The target is a lipoyl-binding domain-containing protein from Chloroflexota.

Target sequence: MATLVFMPKLGTPVEEGVIRKWLVKEGERVARYQPIAEIAFAKVDSEVVAPATGVLLKHCYPQGANVAVGKPIALIGDEGEPIPEAC

Starting nanobody, numbered sequentially along the chain: QVQLVESGGGSVQAGGSLRLSCAASGTVSSLNAVGWFRQAPGKEREGVAALNLALHLIYYADSVKGRFTVSLDNAKNTVYLQMNSLKPEDTALYYCAATSSNVDDILDPGEYQYWGQGTQVTVSA

Predicted structure:
Amino acid sequence: MATLVFMPKLGTPVEEGVIRKWLVKEGERVARYQPIAEIAFAKVDSEVVAPATGVLLKHCYPQGANVAVGKPIALIGDEGEPIPEAC
Amino acid sequence: QVQLVESGGGSVQAGGSLRLSCAASGTVSSLNAVGWFRQAPGKEREGVAALNLALHLIYYADSVKGRFTVSLDNAKNTVYLQMNSLKPEDTALYYCAATSSNVDDILDPGEYQYWGQGTQVTVSA
Repeated sequence: MATLVFMPKLGTPVEEGVIRKWLVKEGERVARYQPIAEIAFAKVDSEVVAPATGVLLKHCYPQGANVAVGKPIALIGDEGEPIPEAC
Repeated sequence: QVQLVESGGGSVQAGGSLRLSCAASGTVSSLNAVGWFRQAPGKEREGVAALNLALHLIYYADSVKGRFTVSLDNAKNTVYLQMNSLKPEDTALYYCAATSSNVDDILDPGEYQYWGQGTQVTVSA
């Protein structure tokens, strides 16, 4: 039911990115493709967009965190849905 | 198979804002990327901002970072470009483009299959 959002790979050998800013607060509704975070890889700035419509349930890491590619960074699901430990 | 129609262009004074729209129709579920490109007189077409639909990422050219924002209304199949703090250097014909192919350089116009007719943006000093 819940959808994990992962730190993406930008087609470079860089293995981690920084969450510069969260654009959506926990508990807010998001639409698929809505920007939810600003991230940086080796000084290239990008925005991660929601892969699904739902409620942004959890920021897995705080603003400023350095996160490895492939790790979950956010959870999207139904309002009030339990937060799995994977995040 | 995909048609793209831009709108929202116009003339504005420096420091002003404009919002461009790109309505997509046809086989839009197969698209891997959609983006905004521009061409100023005497220059080559350049990427402005684009959304990688497969990777769920938005990319911006350095010249527009912090001033331009891309968004997608998936229900309306419409991509927007919000342009703030416009400069005379932003004067150009702005194109919406999309592709169903995999993309290596999302801001490279050569990667895109489908193009709109363009909408003119003019920023006066």

Every structure and every effect on binding described here is a computed prediction rather than a measurement.

## Design 1: Leu51Ser

Leu51Ser, in the nanobody's CDR2 loop, gives a poorer predicted binder than the starting sequence, our first reference. A small hydroxyl side chain replaces a hydrophobic one, but neither version is placed reliably on the target, so contacts cannot explain the result.

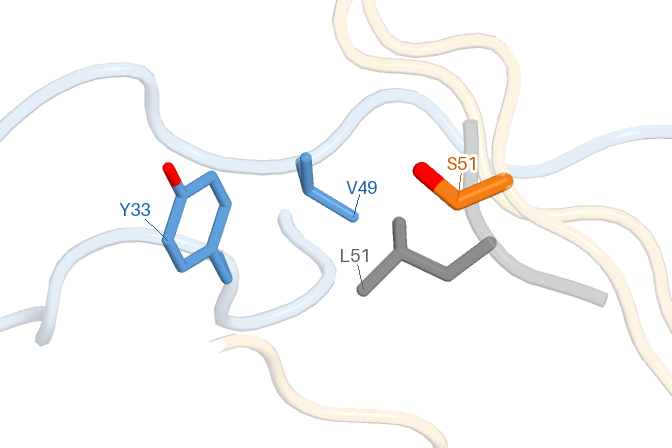
Leu51Ser near target Tyr33 and Val49, with the old side chain in gray, the new one in orange and target residues in blue. Each close-up shows one of several predicted models, with close polar atoms joined by dashes; some don't hold up in repeat predictions, and the text doesn't count them.

## Design 2: Ile58Thr

The predicted effect of Ile58Thr, also in CDR2, is negative. Threonine keeps isoleucine's branched shape but is smaller and more polar. The binding mode remains uncertain.

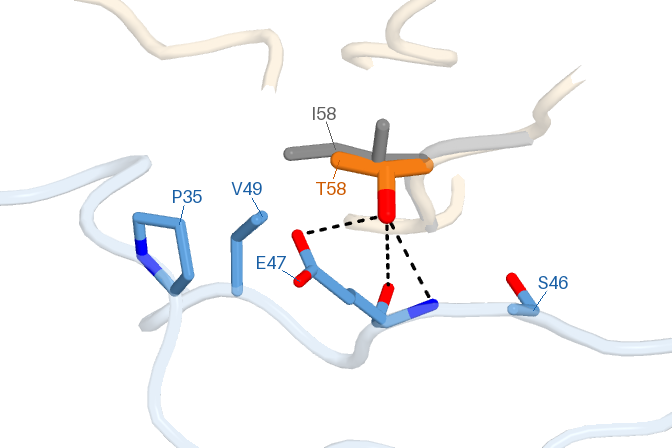
Ile58Thr with target Pro35, Ser46, Glu47 and Val49.

## Design 3: Ile58Ala

Ile58Ala is a predicted loss. Only a methyl group remains, and although there is no dependable pose to inspect, both substitutions suggest that hydrophobic bulk is useful here.

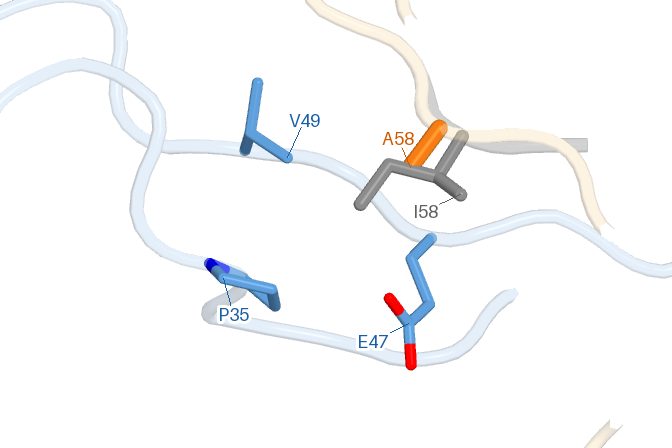
Ile58Ala with target Pro35, Glu47 and Val49.

## Design 4: Ile58His

Ile58His is predicted to destabilize the complex, whose geometry is still unresolved. Histidine has bulk, but as a polar ring, so size alone does not seem to replace isoleucine.

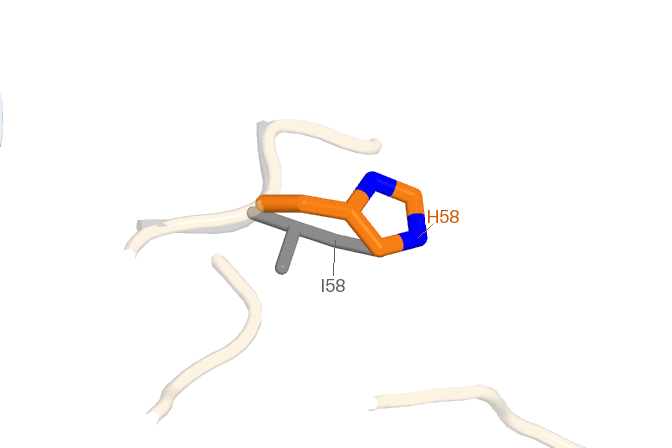
Ile58His, with the old binder overlaid on the new pose and no target residue near enough to draw.

## Design 5: His56Val

With His56Val, the nanobody is a poorer predicted binder. This CDR2 position trades a flat ring for a short, branched hydrocarbon, and no trustworthy contacts emerge to show why that matters.

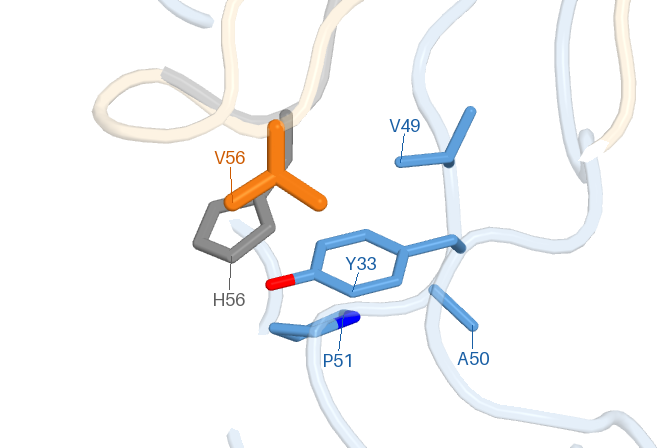
His56Val with target Tyr33, Val49, Ala50 and Pro51.

## Design 6: Leu51Gly

Leu51Gly has a negative predicted effect. Glycine removes the side chain and loosens the backbone. The pose is again uncertain, but leucine now outperforms two small replacements.

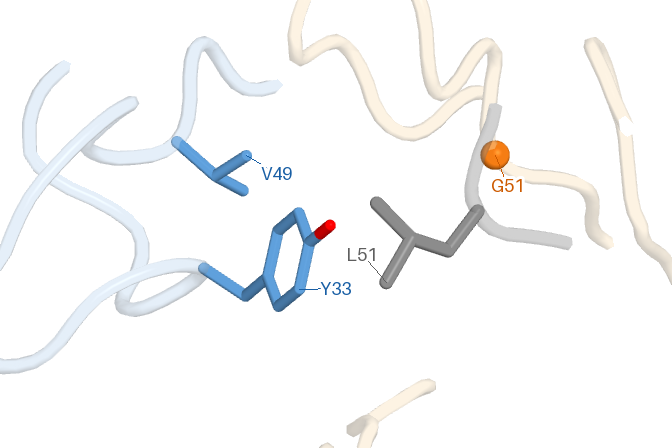
Leu51Gly with target Tyr33 and Val49.

## Design 7: Leu57Gly

Leu57Gly brings a predicted loss. Less hydrophobic surface or a more flexible CDR2 could be responsible, though the model is too uncertain to say. The starting sequence is still the reference.

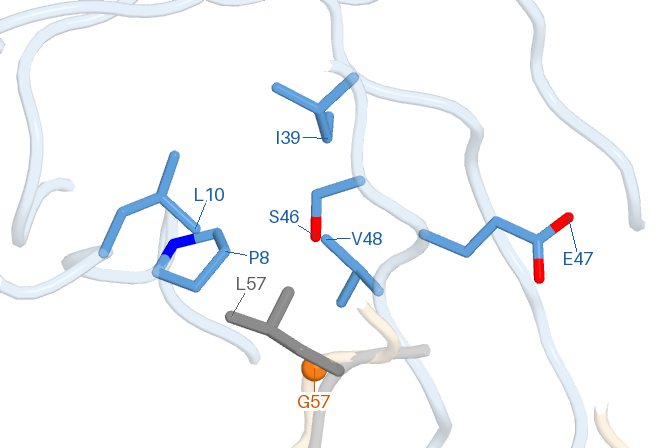
Leu57Gly with target Pro8, Leu10, Ile39, Ser46, Glu47 and Val48.

## Design 8: His56Phe

His56Phe is a large predicted gain and becomes the reference. Where the starting nanobody has no settled position, this one docks in a defined way. Phe56 rests against target Tyr33, Val49 and Pro51, and its backbone forms a hydrogen bond with the backbone of Val49.

An aromatic ring, a branched hydrocarbon and a proline make a largely nonpolar patch, which plausibly suits a flat, hydrophobic side chain. With no reliable earlier pose, however, we cannot tell which contacts are new.

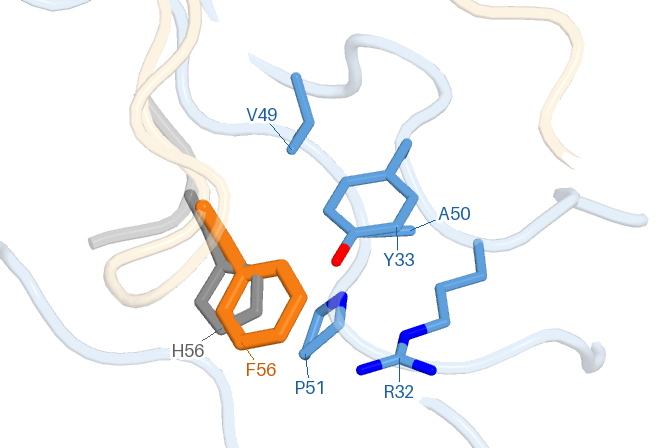
His56Phe with target Arg32, Tyr33, Val49, Ala50 and Pro51.

## Design 9: Phe56Leu

Phe56Leu is predicted to destabilize the complex. Leucine touches the same three target residues and keeps the backbone bond to Val49. Elsewhere, binder Leu51 loses contact with target Tyr33, and the backbone of binder Leu53 loses its hydrogen bond to that tyrosine. A ring at position 56 may fit this patch better, so hydrophobicity alone appears insufficient.

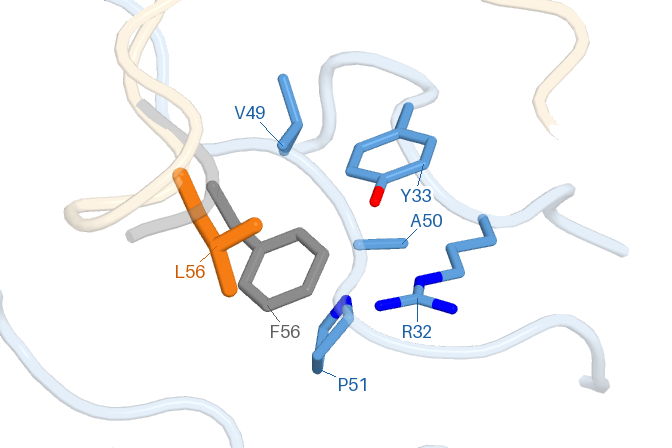
Phe56Leu with target Arg32, Tyr33, Val49, Ala50 and Pro51.

## Design 10: Leu55Arg

Leu55Arg makes a better predicted binder and is carried forward. Leu55, in CDR2, has no consistent contact with the target, whereas Arg55 hydrogen-bonds to the backbone of target Lys9. Arginine is long and ends in several hydrogen-bond donors, which probably lets it reach a partner unavailable to leucine. Because that partner is the backbone, the two positive side chains need not meet.

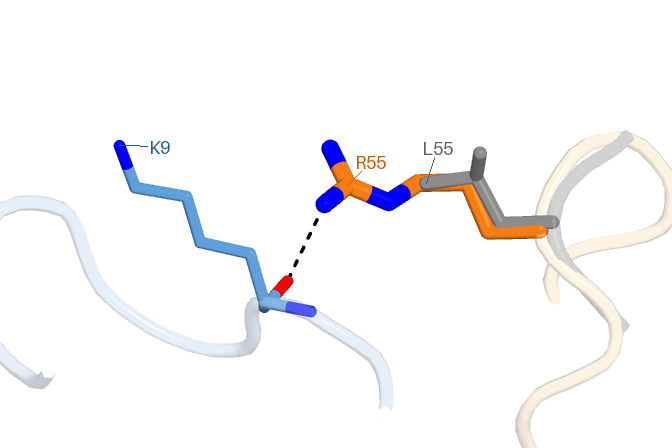
Leu55Arg with target Lys9.

## Design 11: Arg55Tyr

The predicted effect of Arg55Tyr is strongly negative. The bond to target Lys9 disappears, Tyr55 finds no lasting contact in its place, and binder Leu51 comes away from target Tyr33. Tyrosine can also donate a hydrogen bond, but its rigid ring may be unable to aim the hydroxyl appropriately.

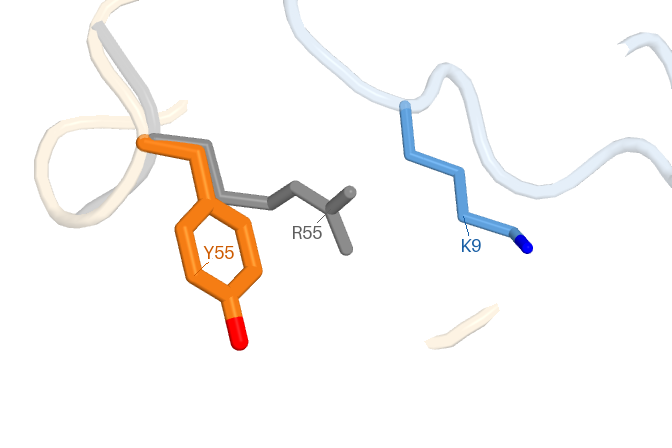
Arg55Tyr with target Lys9.

## Design 12: Leu57Phe

Leu57Phe is predicted to stabilize the complex, and the reference now carries His56Phe + Leu55Arg + Leu57Phe. Leu57 touches target Pro8, Leu10 and Val48, while Phe57 retains only the first two. Binder Tyr59 gains contact with target Val44, and binder Tyr60 gives up both its hydrogen bond and its packing with target Glu47.

These exchanges do not obviously add up to a gain. One possibility is that the broad ring covers the nonpolar Pro8 and Leu10 more effectively.

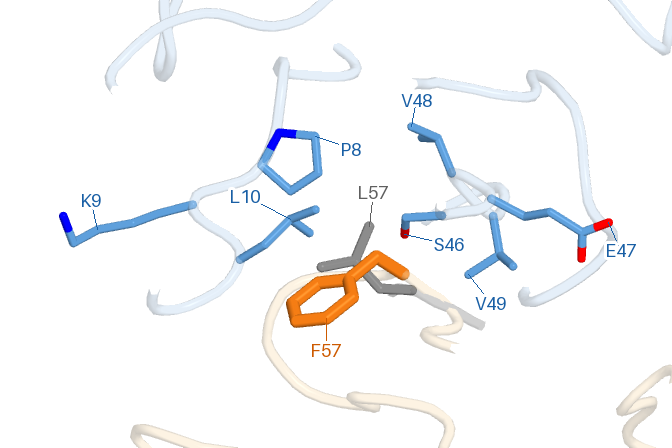
Leu57Phe with target Pro8, Lys9, Leu10 and Ser46 through Val49.

## Design 13: Phe56Trp

Phe56Trp yields a much poorer predicted binder. Tryptophan preserves phenylalanine's contacts and also reaches target Arg32, but the hydrogen bond from the backbone of binder Leu53 to target Tyr33 is lost. The double ring may be too large to sit comfortably here. Touching more of the target does not guarantee a better fit.

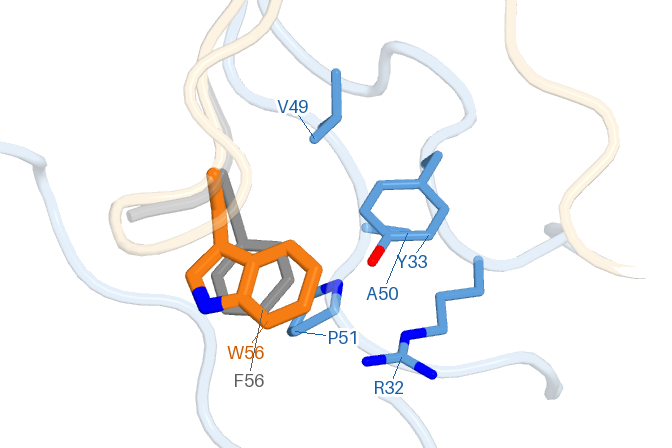
Phe56Trp with target Arg32, Tyr33, Val49, Ala50 and Pro51.

## Design 14: Leu53Pro

Leu53Pro, in CDR2, causes a large predicted loss. Proline still lies against target Tyr33 but lacks the backbone hydrogen bond that leucine makes to it, and binder Leu51 loses contact with target Val49. Binder Ser29 now touches Tyr33 and binder Tyr60 regains its interactions with target Glu47, without making up the difference. Proline has no backbone NH and restricts the chain's geometry, so it probably distorts the loop.

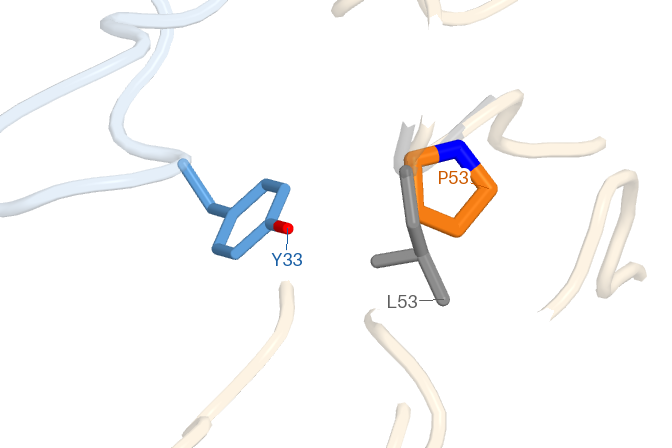
Leu53Pro with target Tyr33.

## Design 15: Phe56Thr

Phe56Thr is predicted to destabilize the complex substantially. Threonine keeps the backbone bond to target Val49 and still touches Val49 and Pro51, but no longer reaches Tyr33. Binder Leu53 also loses its hydrogen bond to that tyrosine. A short, polar side chain seems to leave too much of the patch uncovered.

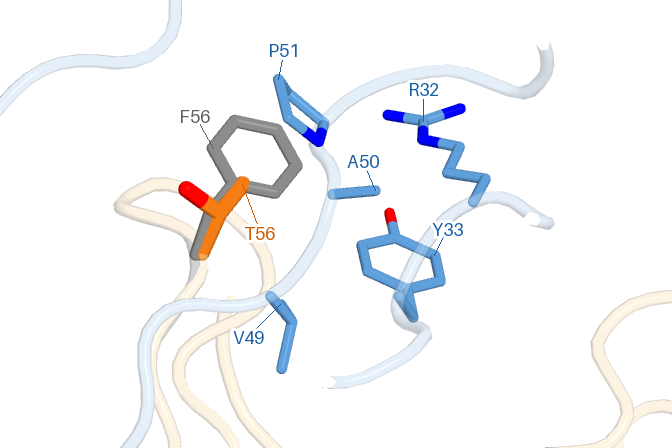
Phe56Thr with target Arg32, Tyr33, Val49, Ala50 and Pro51.

## Design 16: Phe56His

Phe56His leaves predicted binding essentially unchanged, and the reference keeps phenylalanine. Histidine makes the same contacts with target Tyr33, Val49 and Pro51, including the backbone bond. The hydrogen bond between binder Leu53 and Tyr33 is lost at no clear cost, so its loss alone is unlikely to explain the other results at position 56.

This reverses the substitution that mattered so much in design 8. Arg55 and Phe57, added since, may now steady the pose enough for either single ring to serve. A substitution's value depends on the sequence around it.

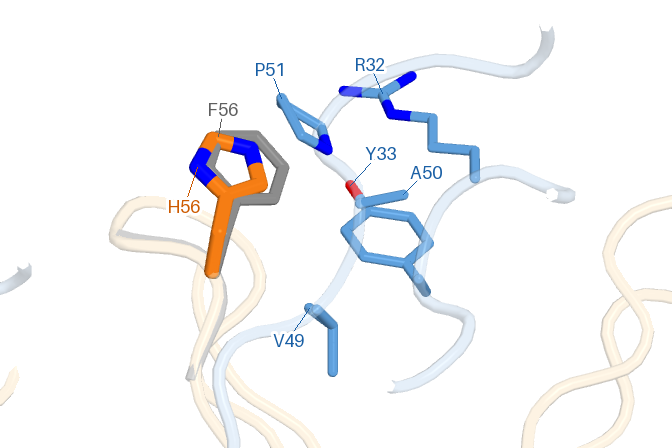
Phe56His with target Arg32, Tyr33, Val49, Ala50 and Pro51.

## Design 17: Tyr59Arg

The predicted effect of Tyr59Arg is positive, making this the new reference. Both tyrosine and arginine at this CDR2 position lean against target Val44, so the contacts do not account for the gain. A positive charge may suit a stretch of target containing Asp45 and Glu47, although Arg59 forms no salt bridge in the model.

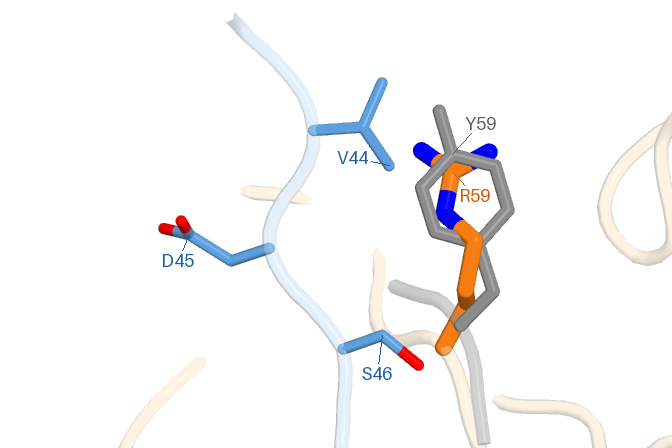
Tyr59Arg with target Val44, Asp45 and Ser46.

## Design 18: Phe57Arg

Phe57Arg is a large predicted loss. Arginine still touches target Pro8 and Leu10, but binder Arg55 loses its bond to target Lys9 and binder Arg59 separates from target Val44. A charged group is probably a poor match for this nonpolar spot, and placing it between two other arginines in the loop may add repulsion.

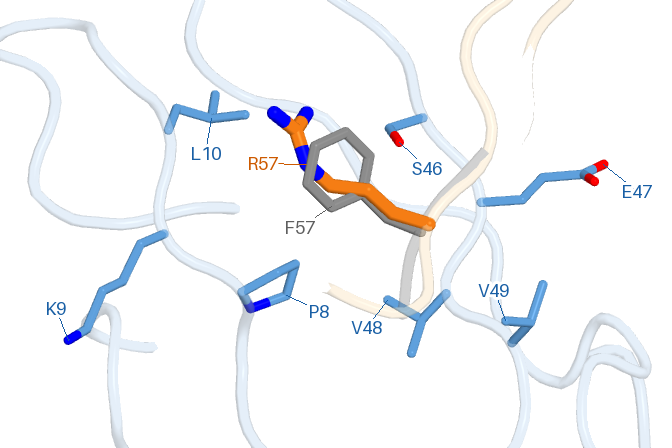
Phe57Arg with target Pro8, Lys9, Leu10 and Ser46 through Val49.

## What the target asks of a binder

The best design is design 17, which carries Leu55Arg + His56Phe + Leu57Phe + Tyr59Arg. It is a much better predicted binder than the starting nanobody, with a confidently modelled interface.

Final sequence: QVQLVESGGGSVQAGGSLRLSCAASGTVSSLNAVGWFRQAPGKEREGVAALNLARFFIRYADSVKGRFTVSLDNAKNTVYLQMNSLKPEDTALYYCAATSSNVDDILDPGEYQYWGQGTQVTVSA

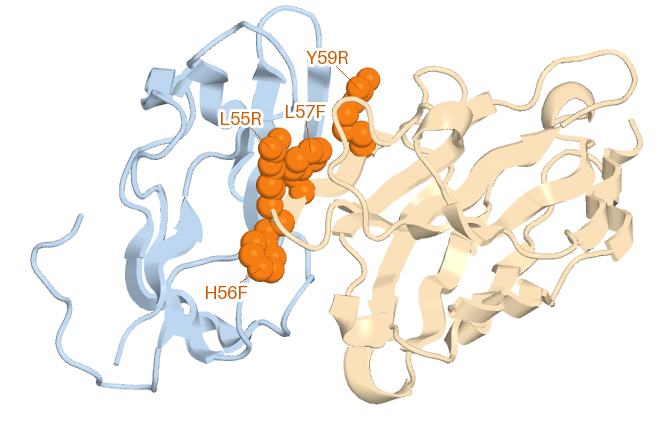
The final complex, with the target in pale blue, the binder in pale orange and the side chains that differ from the start as orange spheres.

CDR2 carries most of the interface. The predictions favor a single flat ring at binder position 56, against target Tyr33, Val49 and Pro51: phenylalanine, or histidine in the improved loop. They also favor phenylalanine at 57, over target Pro8 and Leu10. Arginine is the preferred residue among those tried at 55, where it reaches the backbone of target Lys9, and at 59, beside target Val44.

Three original CDR2 residues are best retained. Leu51 contacts target Tyr33 and Val49, and Leu53 both touches and hydrogen-bonds to Tyr33. Ile58 lies against Val49 while making backbone hydrogen bonds with target Ser46 and Glu47. The nanobody's framework adds a salt bridge from Lys65 to target Asp45 and contacts from Leu72 and Asn74 to Tyr33, though these positions are untested.

The predictions disfavor small residues at binder position 51, proline at 53, tyrosine at 55, tryptophan or side chains without a ring at 56, glycine or arginine at 57, and smaller or more polar residues at 58. Overall, they favor well-fitted rings and hydrophobic side chains on the target's nonpolar patches, with arginines to either side.